# Reshaping a minibinder for Rcp1

The target is the putative response regulator Rcp1 from unclassified Deltaproteobacteria.

Target sequence: MRFQNKRCVMPSTILMAEDDHDDRFLIRRAFDALEINAVLRFVGDGEELMNYLKGNSDGKDLEGFSSPPALLFLDLNMPKKDGREALLAIRSDPNLRDLPIVIWTTSNRAADKIFCKENGANTYVTKPNSFKKLVTEIRKILGEWLPQTN

Starting minibinder: MKKLLKEFLKLKDNVKNFEKYLKDNDVEYISVYEDDLDEFEAIAARIEDGKAKITIIYQDEDGNFKKETLTLEEFEKLAKEELQ

Folding the sequences together gives this model.
Amino acid sequence: MRFQNKRCVMPSTILMAEDDHDDRFLIRRAFDALEINAVLRFVGDGEELMNYLKGNSDGKDLEGFSSPPALLFLDLNMPKKDGREALLAIRSDPNLRDLPIVIWTTSNRAADKIFCKENGANTYVTKPNSFKKLVTEIRKILGEWLPQTN
Amino acid sequence: MKKLLKEFLKLKDNVKNFEKYLKDNDVEYISVYEDDLDEFEAIAARIEDGKAKITIIYQDEDGNFKKETLTLEEFEKLAKEELQ
Repeated sequence: MRFQNKRCVMPSTILMAEDDHDDRFLIRRAFDALEINAVLRFVGDGEELMNYLKGNSDGKDLEGFSSPPALLFLDLNMPKKDGREALLAIRSDPNLRDLPIVIWTTSNRAADKIFCKENGANTYVTKPNSFKKLVTEIRKILGEWLPQTN
Repeated sequence: MKKLLKEFLKLKDNVKNFEKYLKDNDVEYISVYEDDLDEFEAIAARIEDGKAKITIIYQDEDGNFKKETLTLEEFEKLAKEELQ
């Protein structure tokens, strides 16, 4: 005998609402540089984002081998469904209201920062413009919002 | 960059039809890159709108990302000129 009852350690899913192919590539390179043990998934617009979140909010993801996301990076400037609208919708849904949301966007407007903070975004980050800044910022975010279990 | 151009061409030339390979295998990216924090460089290929696209990424003198996206034909011409 022999097999011990071991706790299954599944990597966390990090969801990014990001439609730009080059930004997706750079983010993956930063994750590789940090050796992040997480599943990184992308959606390209607000409609796809909400469909993903609604499809995973009831725990029906065994076929996809994905779990509900542990963290969302949300771009405000997305096609079809505005990231601001998505933030409101997520925070209004009882099944999603505790999801950590990092705003990850090119906008540096004070109005956007205030809006996101007042409506439950956990952090607001203007997209870095160099690889060093990108790696540094991702490490900081994941350290804050993707904690290890006790 | 010349090192990455050579490496990427080697990857591309190992496949008879690079564009078909990307499509058939649902490849998110095929890439070569150098992840030095101060001198990041990359060449990455993907399918976009049914065609192979190749993006060259580097950082300018101020450390800011610069990107140039090319068709496969444009990339081959640029690589030939740079490696002459």

Every structure and binding outcome here comes from computation, not from experiment.

## Y29N

The binder's Y29 sits in its first strand and rests against target F25. Replacing it with asparagine is predicted to leave binding about where it is in the baseline, the best design so far.

N29 only grazes target H21 and F25, so the aromatic contact from this position seems dispensable.

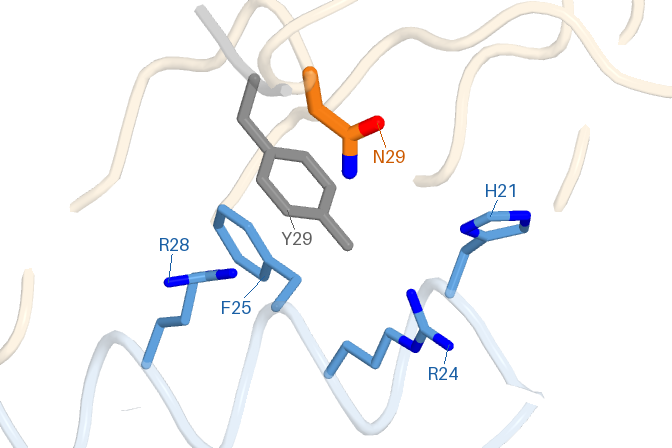
Y29N beside target H21, R24, F25 and R28, with the old side chain in gray, the new one in orange and target residues in blue. The close-ups each come from a single predicted structure, whose polar contacts are dashed; the text counts only contacts that most of the models share.

## D38N, R46I and N64T

In the binder, D38 brushes target K132, R46 lies against target H21 and forms a salt bridge with D22, and N64 hydrogen-bonds to target N129. This mutant is predicted to bind far less tightly than the baseline.

It has no dependable modelled pose. Losing charge pairing and polar contacts together may be responsible, but no single replacement can be blamed.

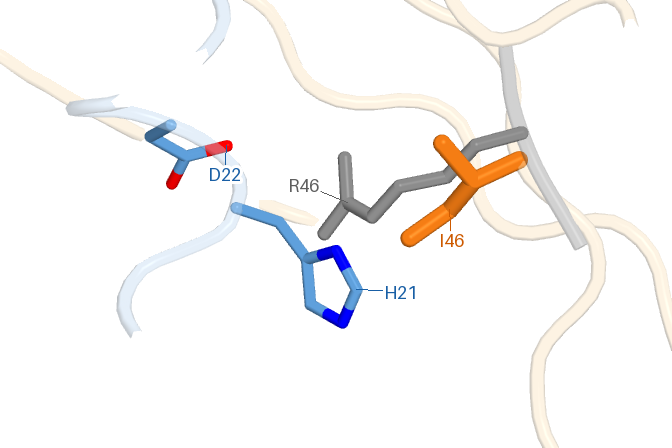
R46I overlaid on the baseline pose, with target H21 and D22.

## F65V

F65, in the binder's fourth strand, nestles against target L26, N129, S130 and F131, and makes a backbone hydrogen bond with N129. With valine there, binding is expected to weaken.

V65 keeps the backbone bond and still meets S130 and F131, but no longer packs against L26 or N129. Valine is probably too short to span the gap between the target's loop and helix.

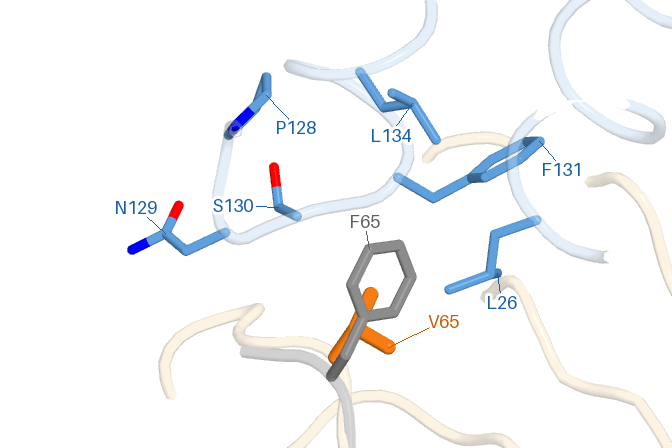
F65V with target L26, P128, N129, S130, F131 and L134.

## Y29I, F40V and A42I

Binder Y29 and A42 both touch target F25, while binder F40 reaches target L26, R29 and F131. The predicted result of replacing all three is much poorer binding.

No reliable pose emerges. The new residues are all hydrophobic, so shape is a plausible culprit: valine offers less reach than phenylalanine, and isoleucine needs more room than alanine.

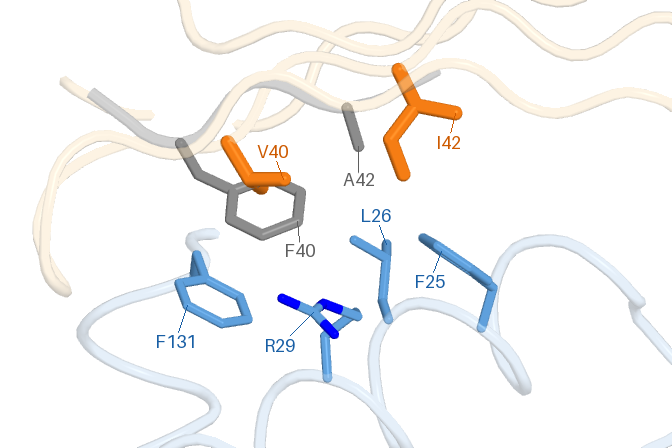
F40V and A42I with target F25, L26, R29 and F131.

## L37I, N64D and E76K

The binder's loop residue L37 covers target F131, K132 and V135, and its N64 bonds to target N129. Binder E76, in a helix, has no lasting target contact. Following these replacements, computed binding is essentially unchanged.

I37 holds on to K132 and V135, although both it and binder D35 lose touch with F131. D64 preserves the hydrogen bond, and K76 stays out of the interface. Keeping similar chemistry at the contact positions probably explains the tolerance.

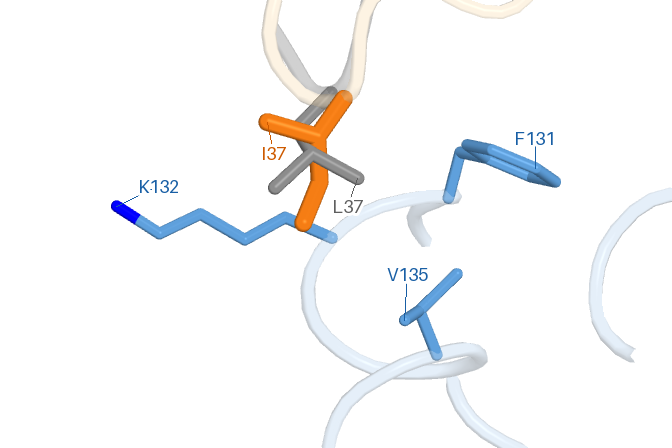
L37I with target F131, K132 and V135.

## E28Y, A44N and I57V

Binder E28 forms a salt bridge with target R28. Binder A44 touches target F25, and I57 contacts target F25 and L26. Together, these replacements are predicted to impair binding severely.

Y28 finds no stable partner, and V57 barely reaches L26. N44 still meets F25, but now presents a polar amide to the ring. Lost charge pairing and thinner hydrophobic cover could both contribute.

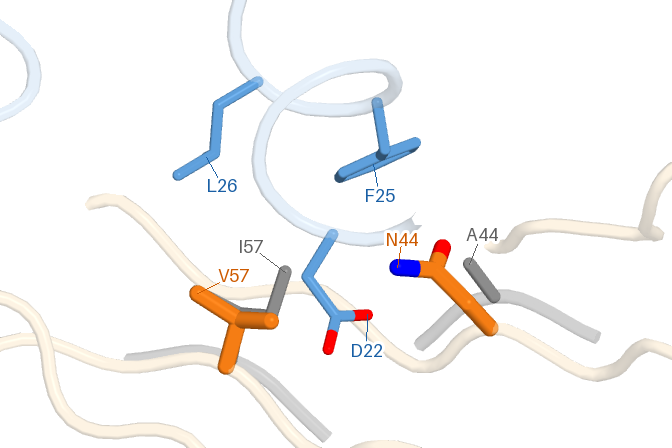
I57V and A44N with target D22, F25 and L26.

## A44L

A44, in the binder's second strand, offers only a methyl group to target F25. The leucine mutant is predicted to bind more tightly than the baseline, and A44L is carried forward.

L44 also lies against F25, and binder Y33 joins it there as I57 loses that contact. Binder R46 trades its salt bridge with target D22 for a hydrogen bond to H21. The larger side chain likely buries more of the F25 ring.

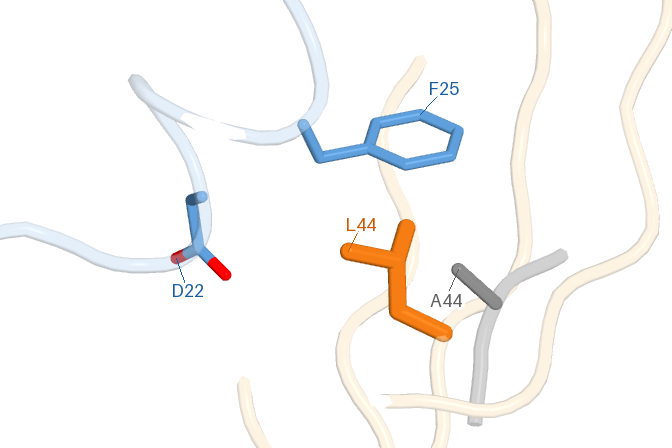
A44L with target D22 and F25.

## L37R, Q59L and K67R

Binder L37 covers the target's F131, K132 and V135, and binder Q59 hydrogen-bonds to the F131 backbone. Binder K67 pairs with target D20 and D22. With all three replaced, predicted binding drops sharply.

Neither R37 nor L59 keeps a steady contact. R67 pairs with target D23 instead, and binder R46 swaps its H21 hydrogen bond for a D22 salt bridge. The F131 side may be the problem: arginine brings positive charge near K132, and leucine's side chain cannot hydrogen-bond.

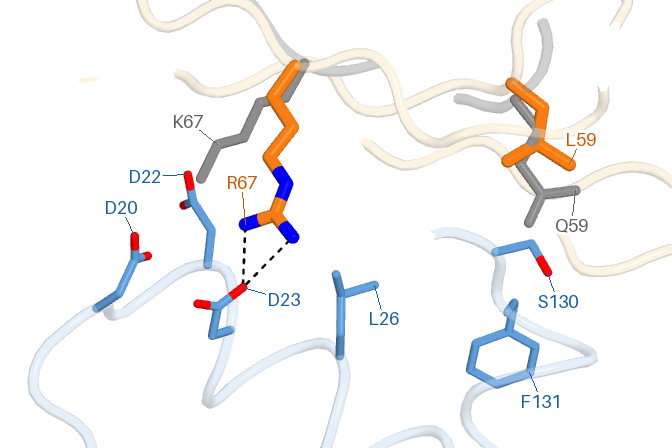
K67R and Q59L with target D20, D22, D23, L26, S130 and F131.

## F40A

In the baseline, the binder's second-strand F40 touches target F25, L26, R29 and F131. The computed verdict on alanine here is far poorer binding.

A40 reaches only F131. Binder L37 slips from target K132 and V135 toward A33, and binder D35 loses F131. Removing the ring probably leaves a hollow in the middle of the hydrophobic interface.

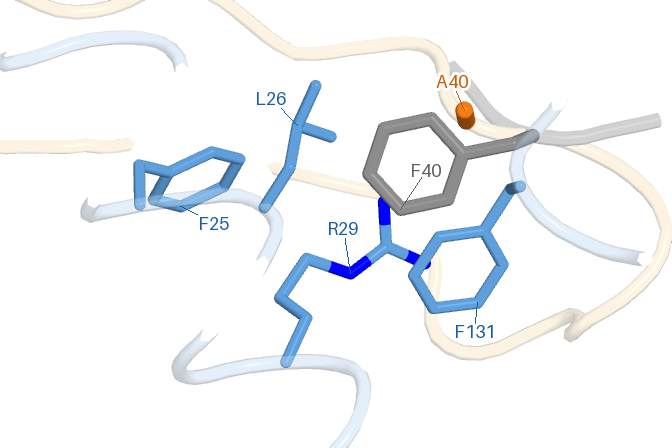
F40A with target F25, L26, R29 and F131.

## A42P

Binder A42 sits in the same strand, against target F25. Following its replacement with proline, the modelled complex binds much more weakly.

P42 still touches F25, but other contacts disappear: binder D35 and Q59 lose target F131, and L37 loses target V135. Proline restricts the backbone and lacks an amide hydrogen, so it may distort the sheet that positions these residues.

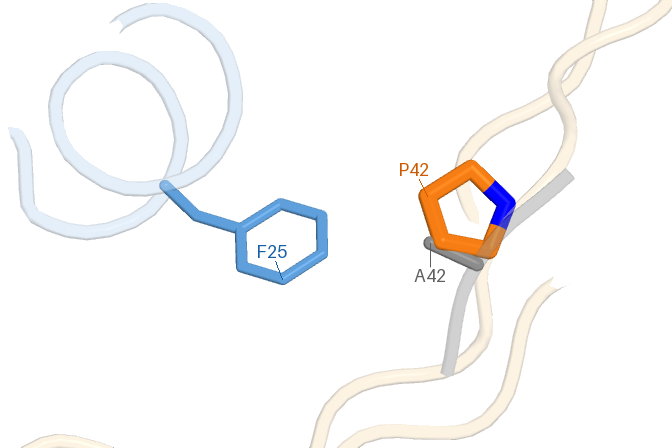
A42P with target F25.

## L37Q

This mutant alters only binder L37, which lies over target F131, K132 and V135. Glutamine is predicted to impair binding.

Q37 merely skims K132, and a new hydrogen bond from binder Y29 to target R29 does not make up the difference. Given that isoleucine is tolerated, this spot appears to prefer a branched hydrophobic side chain.

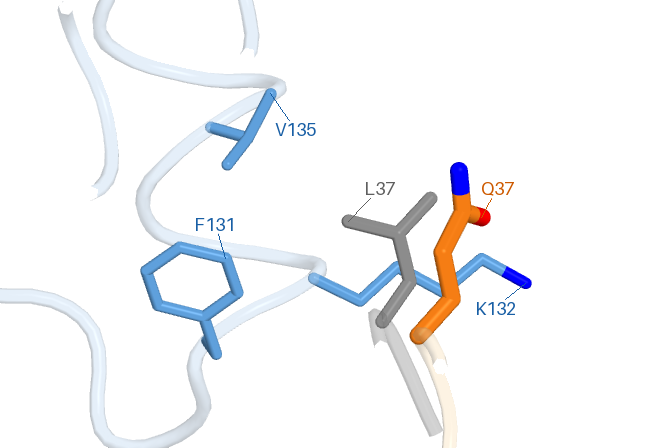
L37Q with target F131, K132 and V135.

## L37P, A42G and L44K

Binder L37 contacts the target helix carrying F131, K132 and V135, while binder A42 and L44 meet target F25. This mutant is expected to bind far less tightly than the baseline.

Its placement on the target is uncertain. Proline constrains the loop, glycine loosens the strand, and lysine puts a charge beside F25. Any of these could be costly.

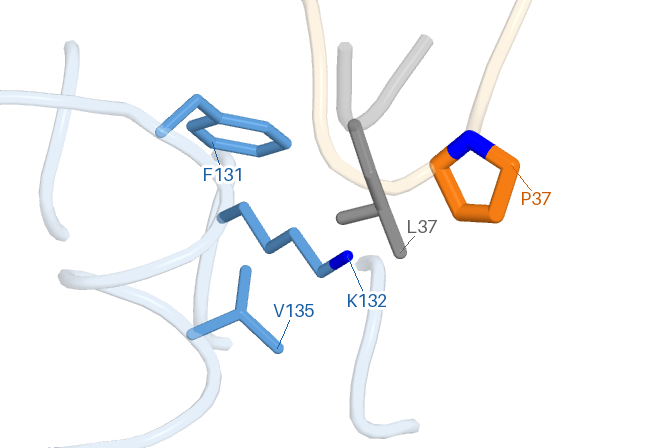
L37P overlaid on the baseline pose, with target F131, K132 and V135.

## E28R, D38E and F65Q

Binder E28 now hydrogen-bonds to target H21 and pairs with R24 and R28. Binder D38 brushes target K132, and F65 fits between target L26 and the N129–F131 stretch. With these replacements, binding should weaken greatly, according to the prediction.

There is no trustworthy pose to inspect. An arginine facing target arginines and the loss of the F65 ring are both more suspect than the conservative D38E.

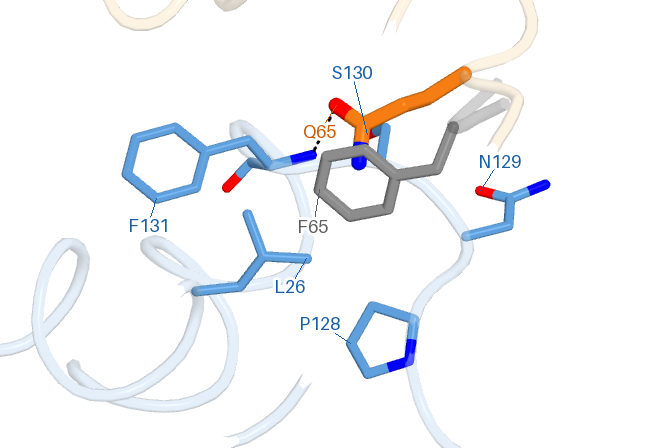
F65Q with target L26, P128, N129, S130 and F131.

## F40L

Binder F40 spans target F25, L26, R29 and F131. With leucine in its place, predicted binding is about the same, and the baseline stays as it is.

L40 keeps all of these partners except L26. Nearby, binder L37 moves off target F131 and K132 toward A33, while binder Y33 gains a hydrogen bond to target R29 and binder D38 a backbone bond to target K132. Set beside F40A, this suggests that hydrophobic bulk matters more here than aromaticity.

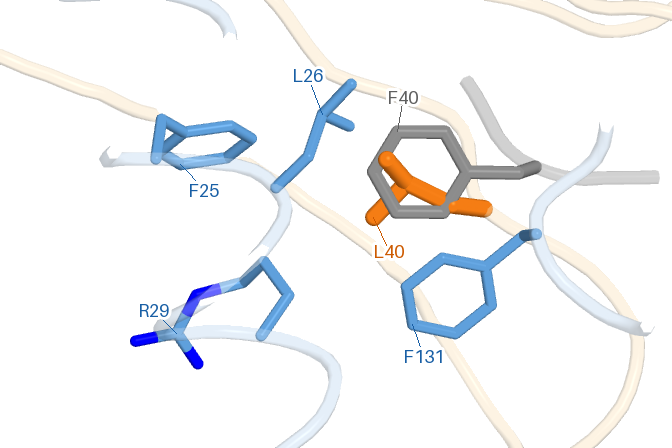
F40L with target F25, L26, R29 and F131.

## R46P

The binder's second-strand R46 rests on target H21 and hydrogen-bonds to it. Following R46P, computed binding is severely impaired.

P46 still touches H21 but loses the hydrogen bond, and binder K67 loses its salt bridge with target D20. As at position 42, proline may disrupt the strand itself, and here it also removes a positive charge from beside an acidic patch.

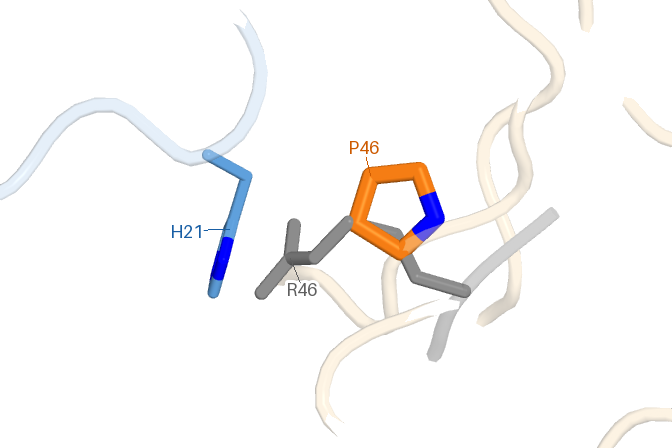
R46P with target H21.

## Y33L, I57A and K67M

Binder Y33 lies against target F25 and R29, I57 touches target L26, and K67 pairs with target D20 and D22. This combination is predicted to cut binding drastically.

The mutant has no convincing pose. It shrinks hydrophobic side chains and removes a partner for the target's aspartates all at once, so the individual costs cannot be separated.

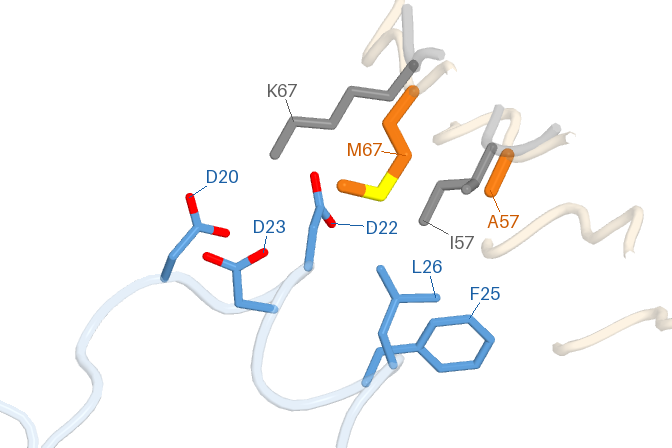
K67M and I57A with target D20, D22, D23, F25 and L26.

## E28D, Y33E and D35N

Binder E28 engages target H21, R24 and R28. In the binder's first strand, Y33 contacts target F25 and R29, and D35 contacts target F131. The mutant is predicted to bind far less tightly than the baseline.

The shorter D28 retains only R28, and N35 makes just glancing contacts. E33 gains a salt bridge to target R29 but gives up F25. The new charge pair apparently cannot offset the combined losses.

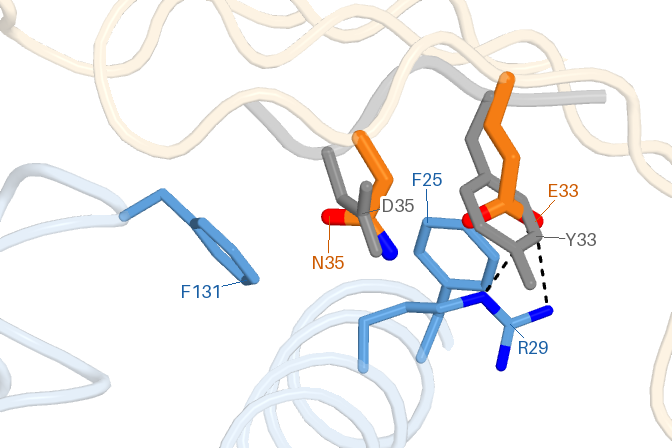
Y33E and D35N with target F25, R29 and F131.

## Y29F, L44Y and E48D

Binder Y29 and L44 both lie against target F25, while binder E48 has no consistent target contact. With these replacements, binding is expected to strengthen, and all three enter the baseline.

Y44 keeps the F25 contact and adds hydrogen bonds to the target's D22 side chain and the backbone of H21 and D22. F29 has no steady contact, and D48 only brushes H21. Binder I57 regains F25 as Y33 and F40 leave it, and K67 gains a salt bridge to target D23. Tyrosine's ring and hydroxyl offer the likeliest explanation, though L44Y is not tested alone.

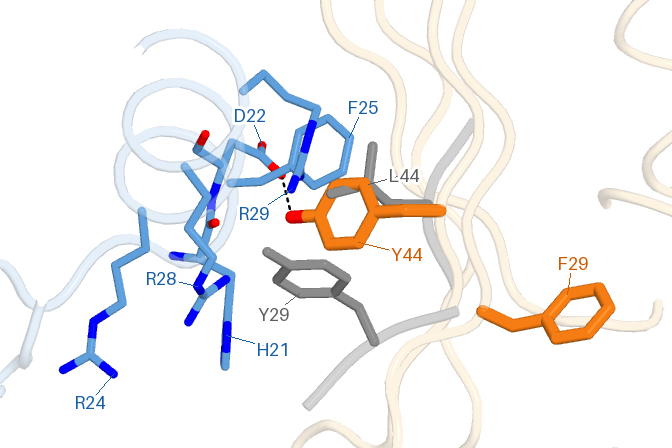
L44Y and Y29F with target H21, D22, R24, F25, R28 and R29.

## R46Q

In this baseline, binder R46 rests against target H21 without a hydrogen bond. Glutamine here gives poorer predicted binding.

Yet Q46 keeps that contact and adds a hydrogen bond to H21, while binder K67 gains a salt bridge to target D22. The contacts do not explain the decline. Arginine's positive charge may simply be useful near the target's aspartates.

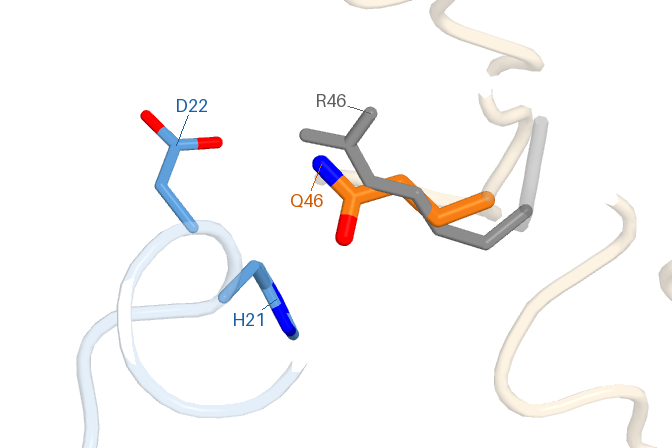
R46Q with target H21 and D22.

## The resulting design

The best design overall carries Y29F, A44Y (by way of leucine) and E48D. It has a confidently modelled interface and is predicted to bind far better than the starting minibinder.

Final sequence: MKKLLKEFLKLKDNVKNFEKYLKDNDVEFISVYEDDLDEFEAIYARIDDGKAKITIIYQDEDGNFKKETLTLEEFEKLAKEELQ

Its first strand sits differently in the final model, with binder I30, V32 and E34 meeting target F25, R29 and F131, respectively.

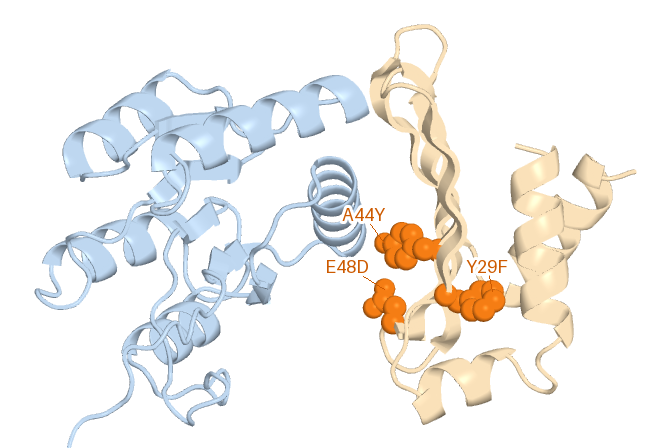
The whole final complex, with the target in pale blue, the binder in pale orange and side chains that differ from the start as orange spheres.

## What this target wants from a binder

The predictions favor well-fitted hydrophobic cover over target F25, L26, F131 and V135. On the binder, that means phenylalanine or leucine at 40, phenylalanine at 65, and leucine or isoleucine at 37. Position 44 rewards a larger side chain against target F25: leucine helps, and the best design has a tyrosine that also bonds to target H21 and D22. Binder A42 and I57 complete this surface and are best kept.

Around that core, the models favor complementary polar groups. Binder R46 and K67 sit near the target's acidic D20–D23 stretch, while binder E28 and D38 pair with target R28 and K132. Binder Q59 bonds to the target's F131 backbone, and asparagine or aspartate at 64 bonds to target N129, alongside the backbone bond from F65. Binder position 29 is more forgiving.

The predictions argue against proline in the binder's second strand, small side chains at 40 or 65, a polar residue at 37, and giving up the arginine at 46. An extra hydrogen bond or salt bridge does not by itself guarantee better predicted binding.